# Mutating a minibinder against hypoxanthine DNA glycosylase

The target, hypoxanthine DNA glycosylase from Methanosarcina acetivorans: MIKRGFPAVLDENTEILILGSLPSDESIRKQQYYGNPGNDFWRLVGHAIGENLQDMAYEKKLKTLKHNRIGLWDVFKAGSREGSQDSKIGDEEINDFSGLKEMVPKLRLICFNGRKAGEYEPLLRGMGYETKVLPSSSGANRRFSKNRESEWEAVFRH

The starting minibinder, 76 residues long: SRLRRRYDELRRAVRRNARRLSSSDLRVFRTLLEEIRAAMARGDSRRTRRLQGVLAQQLQMAVERARRRARARAAQ

In silico complex, binder last:
Amino acid sequence: MIKRGFPAVLDENTEILILGSLPSDESIRKQQYYGNPGNDFWRLVGHAIGENLQDMAYEKKLKTLKHNRIGLWDVFKAGSREGSQDSKIGDEEINDFSGLKEMVPKLRLICFNGRKAGEYEPLLRGMGYETKVLPSSSGANRRFSKNRESEWEAVFRH
Amino acid sequence: SRLRRRYDELRRAVRRNARRLSSSDLRVFRTLLEEIRAAMARGDSRRTRRLQGVLAQQLQMAVERARRRARARAAQ
């Protein structure tokens, strides 16, 4: 089944854009970025910026991200996935990033959440952006990434 | 090899379209070609195929944008 990503969450003040791959089935059902309760995204970012994002209502999570000049999007506009694993994404259609400089003129860093999204890092680097691939926020990665907390924190200092 | 042949085909396609592509598009394609070549040299076939797909899609999109601009100019 073909699944579709969400519209970008960003504005002219966005300085850091976080790109995932494609929303999980739970996220699609809720219509929320990182809506799967097993995903550590909101906890990791919240800890890094000193906000209790995890416990906020979704619209307040988004407003808090924007206040902190953080944007959200995904690499894929559409794709097929069996289950919620990034390794099973197929039939990929990539979002059109050609308008980023106009939409987010202050953007200085693009972070890729996990290795699947990170496979596309050369595309954004070729457009002239500084890029970083972060260890996935997935709960499945919790045990296998010793430096995950510190790598996520390092992105948001300043 | 099949991966090397596709790489050569993509490189030639970028060159064939270079005059209609923006300098920013060409920088993206050069970066992707460099990454593909490096992945091939390492024997990383999965990354090679992935990046070749990315380049093909991005080139198609860039060429289509260029054709739309040309049509719009002709209509003025």

Binder helix 2 lies along a helical stretch of the target carrying Pro122, Arg125, Gly126 and Met127. Binder helix 3 meets the target's hydrophobic Ile94, Tyr120 and Leu123 and its acidic Glu92, Asp96 and Glu119. All structures and binding effects here are computed, not measured.

## Ser22Ala and Met61Arg

In the binder, loop residue Ser22 makes no lasting target contact, while Met61 on helix 3 rests against target Asp96. The pair is predicted to be strongly advantageous and becomes the current lead. Arg61 stays against Asp96 and adds hydrogen bonds to the target backbone at Ile94 and Asn95. These probably explain the gain, although neither mutation is tested alone.

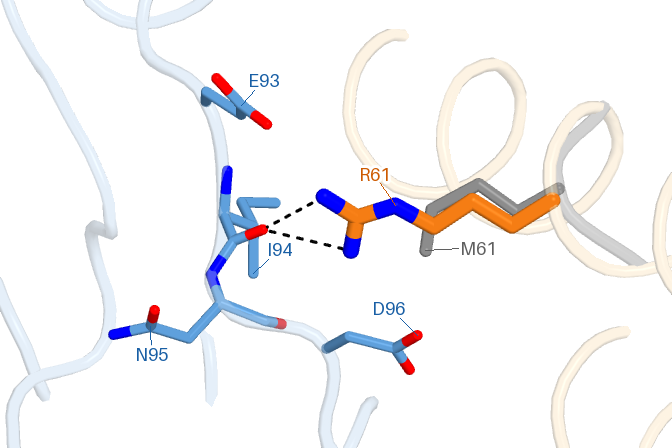
Met61Arg beside target Glu93, Ile94, Asn95 and Asp96, with the old side chain gray, the new one orange and target residues blue. Each close-up shows one of several predicted models, with close polar atoms joined by dashes; some don't hold up in repeat predictions, and the text doesn't count them.

## Glu35Asp and Arg61Leu

Glu35 on helix 2 touches target Pro122 and forms a salt bridge with Arg125; Arg61 bonds to the target loop. The variant is predicted to be severely damaging and is dropped. No reliable binding mode emerges, but a shorter acid and a side chain unable to hydrogen-bond could loosen both helices.

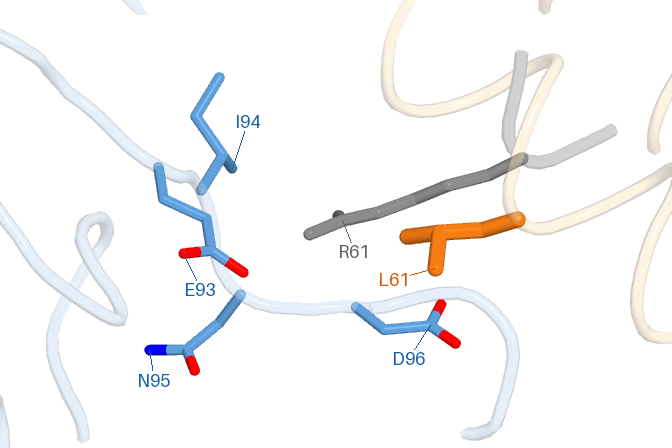
Arg61Leu with target Glu93, Ile94, Asn95 and Asp96.

## Val54Ala, Ala56Leu and Arg61Gly

On helix 3, Val54 contacts target Ile94, Tyr120 and Leu123, Ala56 has no partner, and Arg61 holds the target loop. This combination is predicted to be damaging, so the current lead stands. Ala54 retains only Tyr120, and neither Leu56 nor Gly61 engages the target. Losing the arginine's hydrogen bonds is a likely cost.

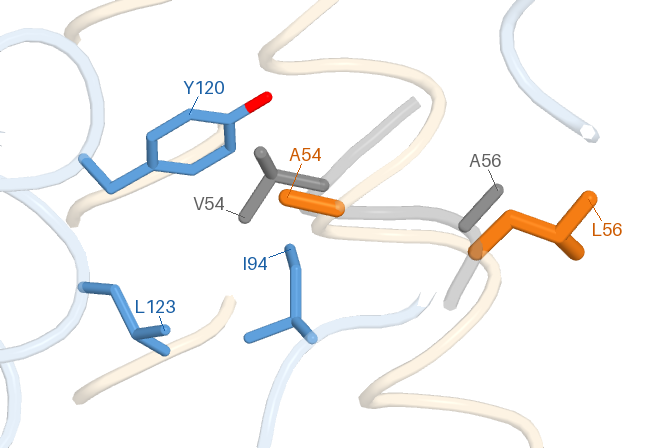
Val54Ala and Ala56Leu with target Ile94, Tyr120 and Leu123.

## Val28Tyr, Leu32Ile and Glu35Ser

Along helix 2, Val28 lies against target Gly126 and Met127, Leu32 against Pro122, and Glu35 against Pro122 and Arg125. The mutations are predicted to be tolerated, without gain, and are not kept. The binder sits differently: Tyr28 bonds to the target backbone at Asn95 and Phe97, Ile32 grazes the surface, and Ser35 is free. The tyrosine's contacts may offset the lost salt bridge.

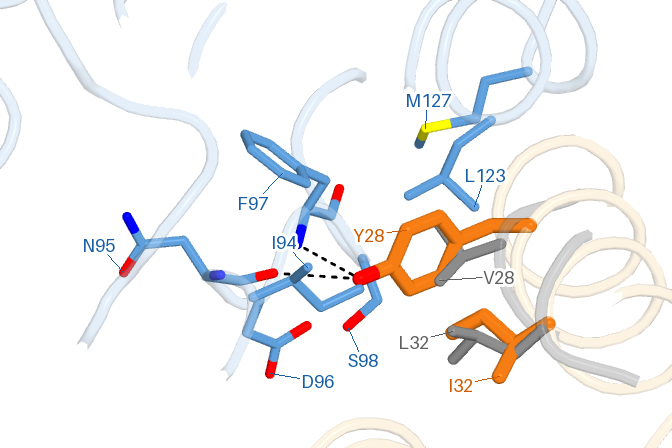
Val28Tyr and Leu32Ile, with the old binder laid onto the new pose, near target Asn95, Phe97, Leu123 and Met127.

## Arg2Glu, Ala13Gly and Arg71Ala

Arg2 and Ala13 on helix 1 and Arg71 on helix 3 all lack stable target contacts. Predicted to be slightly advantageous, this variant becomes the current lead. The replacements are equally unengaged, so the contacts do not explain the gain.

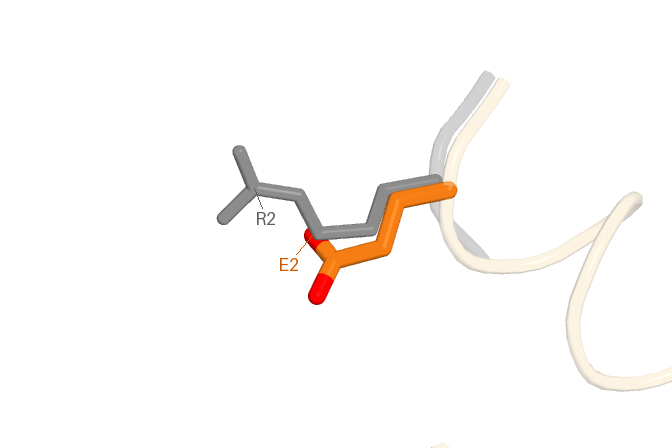
Arg2Glu, with no target residue near enough to draw.

## Arg46Lys and Leu51Phe

On helix 3, Arg46 pairs with target Glu119, and Leu51 brushes Glu119 and Pro122. The change is predicted to be damaging and is discarded. Lys46 meets target Gln85, and Phe51 presses against Tyr120 and Pro122. Helix 2 loses contacts, including its salt bridge to target Arg125, perhaps because the bulky ring displaces it.

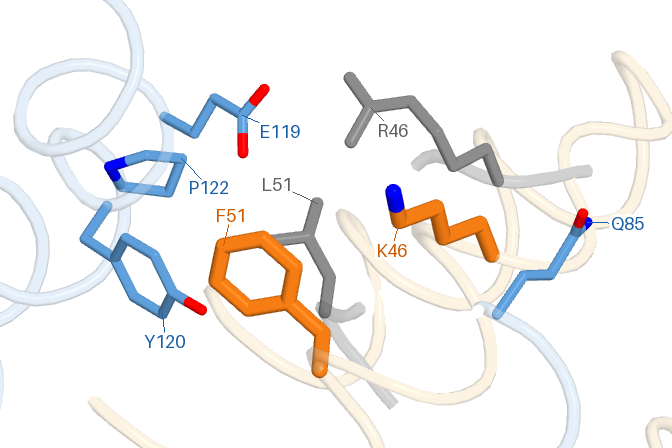
Leu51Phe and Arg46Lys with target Gln85, Glu119, Tyr120 and Pro122.

## Val28Ile and Val54Ala

Val28 touches target Gly126 and Met127, while Val54 touches Ile94, Tyr120 and Leu123. Together the mutations are predicted to be damaging, leaving the current lead in place. Ile28 keeps the same partners, Ala54 reaches only Tyr120, and the salt bridge to target Arg125 disappears. That loss may matter, but neither mutation can be singled out.

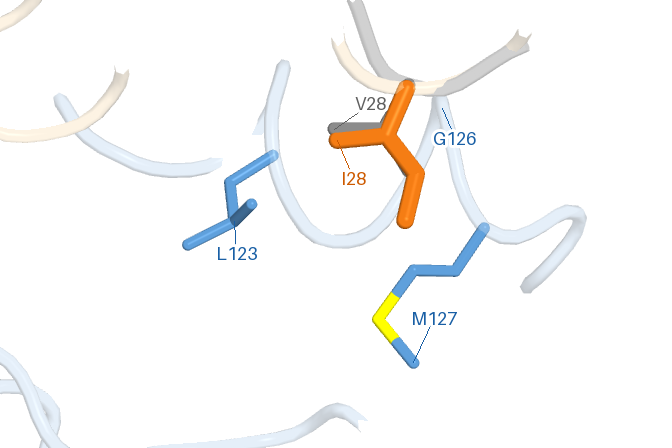
Val28Ile with target Leu123, Gly126 and Met127.

## Val28Arg, Gln58Ile and Arg65Asn

Val28 sits on target Gly126 and Met127; on helix 3, Gln58 meets target Leu123 and Arg65 skims Asp96 and Ser98. The set is predicted to be severely damaging and is rejected. The binder's placement becomes uncertain. Putting a long, charged side chain on the nonpolar patch facing position 28 is one possible cause.

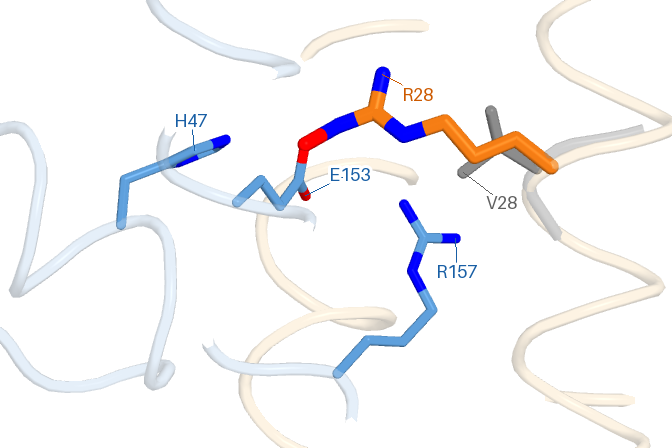
Val28Arg, with the old binder laid onto the new pose, near target His47, Glu153 and Arg157.

## Met40Leu and Val54Ala

Met40 on helix 2 has no regular target partner, whereas Val54 contacts target Ile94, Tyr120 and Leu123. This pair is predicted to be slightly advantageous and is carried forward. Leu40 remains uninvolved and Ala54 keeps only Tyr120, but binder Leu32 gains target Leu123, and binder Arg46 gains Ile89 and a salt bridge to Asp86. Alanine may let the helices settle differently, though its earlier showings suggest that any benefit depends on the accompanying mutations.

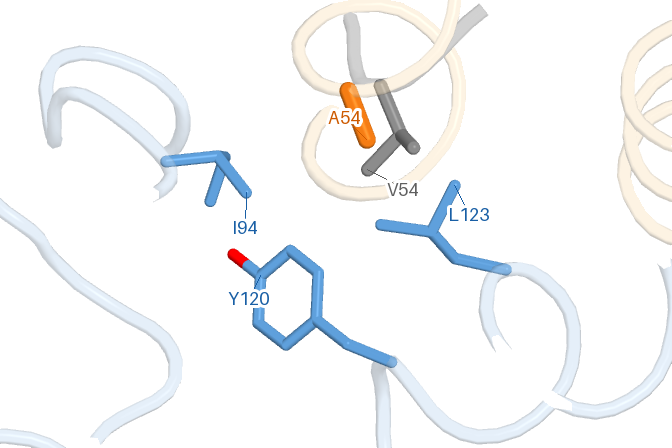
Val54Ala with target Ile94, Tyr120 and Leu123.

## Glu35Gln and Arg49Leu

Glu35 pairs with target Arg125 beside Pro122, and Arg49 on helix 3 leans on target Ile89. The variant, predicted to be severely damaging, is set aside. Gln35 still touches Pro122 but forms no salt bridge, Leu49 only grazes target Lys88, and binder Arg46 loses Asp86 and Ile89. Weaker charge pairing on both helices is a plausible reason.

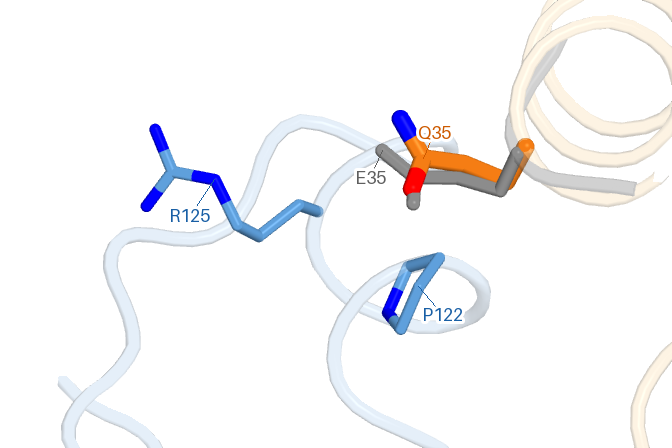
Glu35Gln with target Pro122 and Arg125.

## Arg27His and Arg50Trp

Arg27 on helix 2 lightly touches target Gly126. Arg50 on helix 3 lies against target Ile89 and Tyr120 and forms salt bridges with Glu92 and Glu119. Replacing both is predicted to be severely damaging, and the current lead stays. No dependable pose results; a rigid, uncharged tryptophan may fit poorly between those acids.

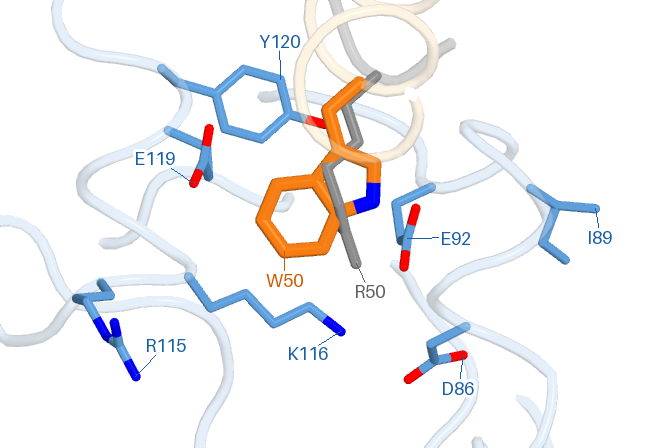
Arg50Trp with target Ile89, Glu92, Glu119 and Tyr120.

## Gly13Ala and Arg61Leu

Gly13 is outside the interface, while Arg61 bonds to the backbone of target Ile94 and Asn95. These mutations are predicted to be damaging and are not adopted. Ala13 contacts nothing on the target, and Leu61 keeps only Asp96, suggesting that packing alone does not replace the hydrogen bonds here.

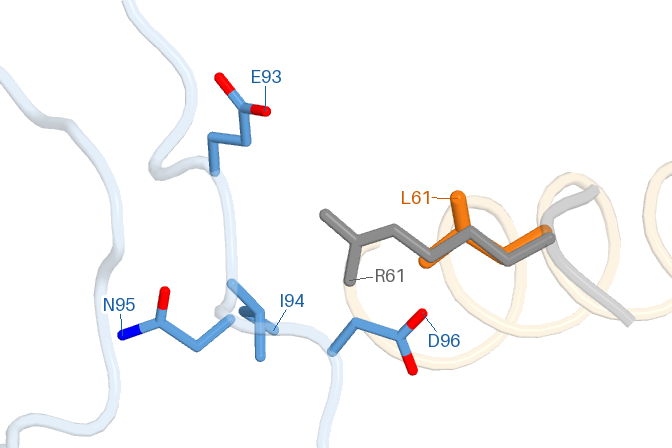
Arg61Leu beside target Glu93, Ile94, Asn95 and Asp96.

## Arg50Ile, Arg61Leu and Glu64Arg

Arg50 bridges target Glu92 and Glu119, Arg61 grips the target loop, and Glu64 on helix 3 has no partner. The combination is predicted to be tolerated, roughly matching the current lead without replacing it. Ile50 loses the salt bridges but still contacts target Ile89, Glu119 and Tyr120; Leu61 touches Asp96, and binder Arg46 switches to Glu119. Nonpolar packing at 50, or distant attraction between Arg64 and target acids, might offset the lost bonds.

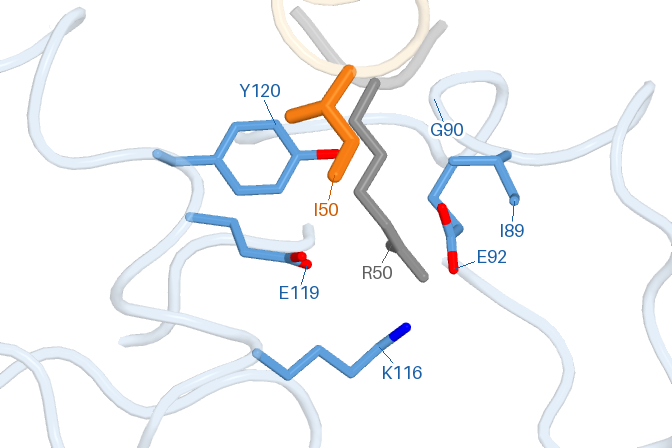
Arg50Ile with target Ile89, Glu92, Glu119 and Tyr120.

## Ala38Lys and Arg61Gly

Ala38 on helix 2 makes no persistent contact; Arg61 engages target Ile94, Asn95 and Asp96. Predicted to be damaging, the pair is dropped. Neither new residue holds the target, and binder Arg65 loses its hydrogen bond to target Ser98. Glycine probably releases this end of helix 3.

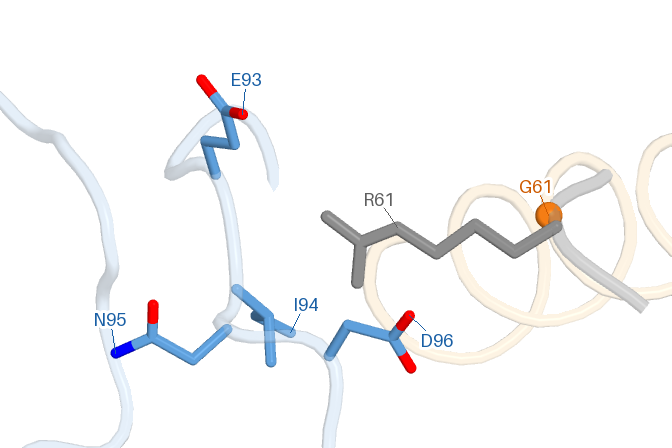
Arg61Gly with target Glu93, Ile94, Asn95 and Asp96.

## Arg61Gly, Val63Ala and Glu64Arg

Of these helix 3 residues, only Arg61 steadily contacts the target, at Ile94 through Asp96. The result is predicted to be damaging, and the current lead is retained. None of the replacements finds a partner. As in the other Gly61 variants, the missing backbone bonds seem the likeliest cause.

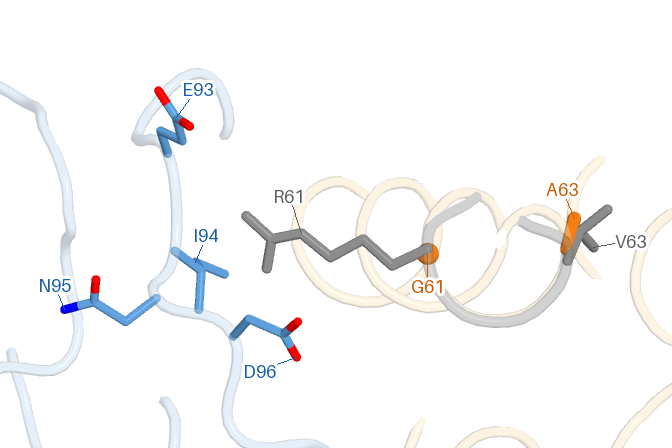
Arg61Gly and Val63Ala with target Glu93, Ile94, Asn95 and Asp96.

## The final design and what the target favors

The best design is the Met40Leu and Val54Ala variant, which also carries Arg2Glu, Ala13Gly, Ser22Ala, Met61Arg and Arg71Ala. Together these are predicted to be strongly advantageous over the start, with a confidently modelled interface.

Its sequence: SELRRRYDELRRGVRRNARRLASSDLRVFRTLLEEIRAALARGDSRRTRRLQGALAQQLQRAVERARRRAAARAAQ

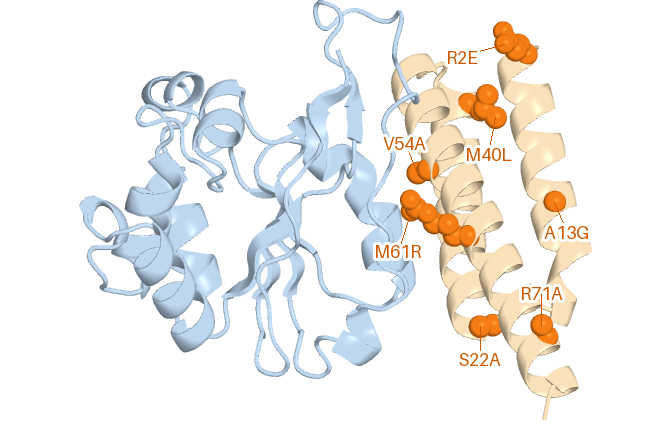
The final complex, with the target pale blue, the binder pale orange and side chains that differ from the start as orange spheres.

On binder helix 3, the predictions favor arginine at 61, whose long side chain donates hydrogen bonds to the target backbone at Ile94 and Asn95. Gln57 bonds to the same loop, while arginines at 46, 50 and 65 pair with target Asp86, Glu92, Glu119 and Asp96. Isoleucine at 50 with leucine at 61 is tolerated in one combination, and position 54 takes valine or alanine depending on context.

On helix 2, they favor valine at 28 and leucine at 32 against the target's nonpolar surface from Pro122 to Met127, with glutamate at 35 reaching Arg125. They disfavor variants with glycine at 61, large rings at 50 or 51, arginine at 28 or, in this pose, no salt bridge from 35. Each of these warnings rests on mutations made in combination.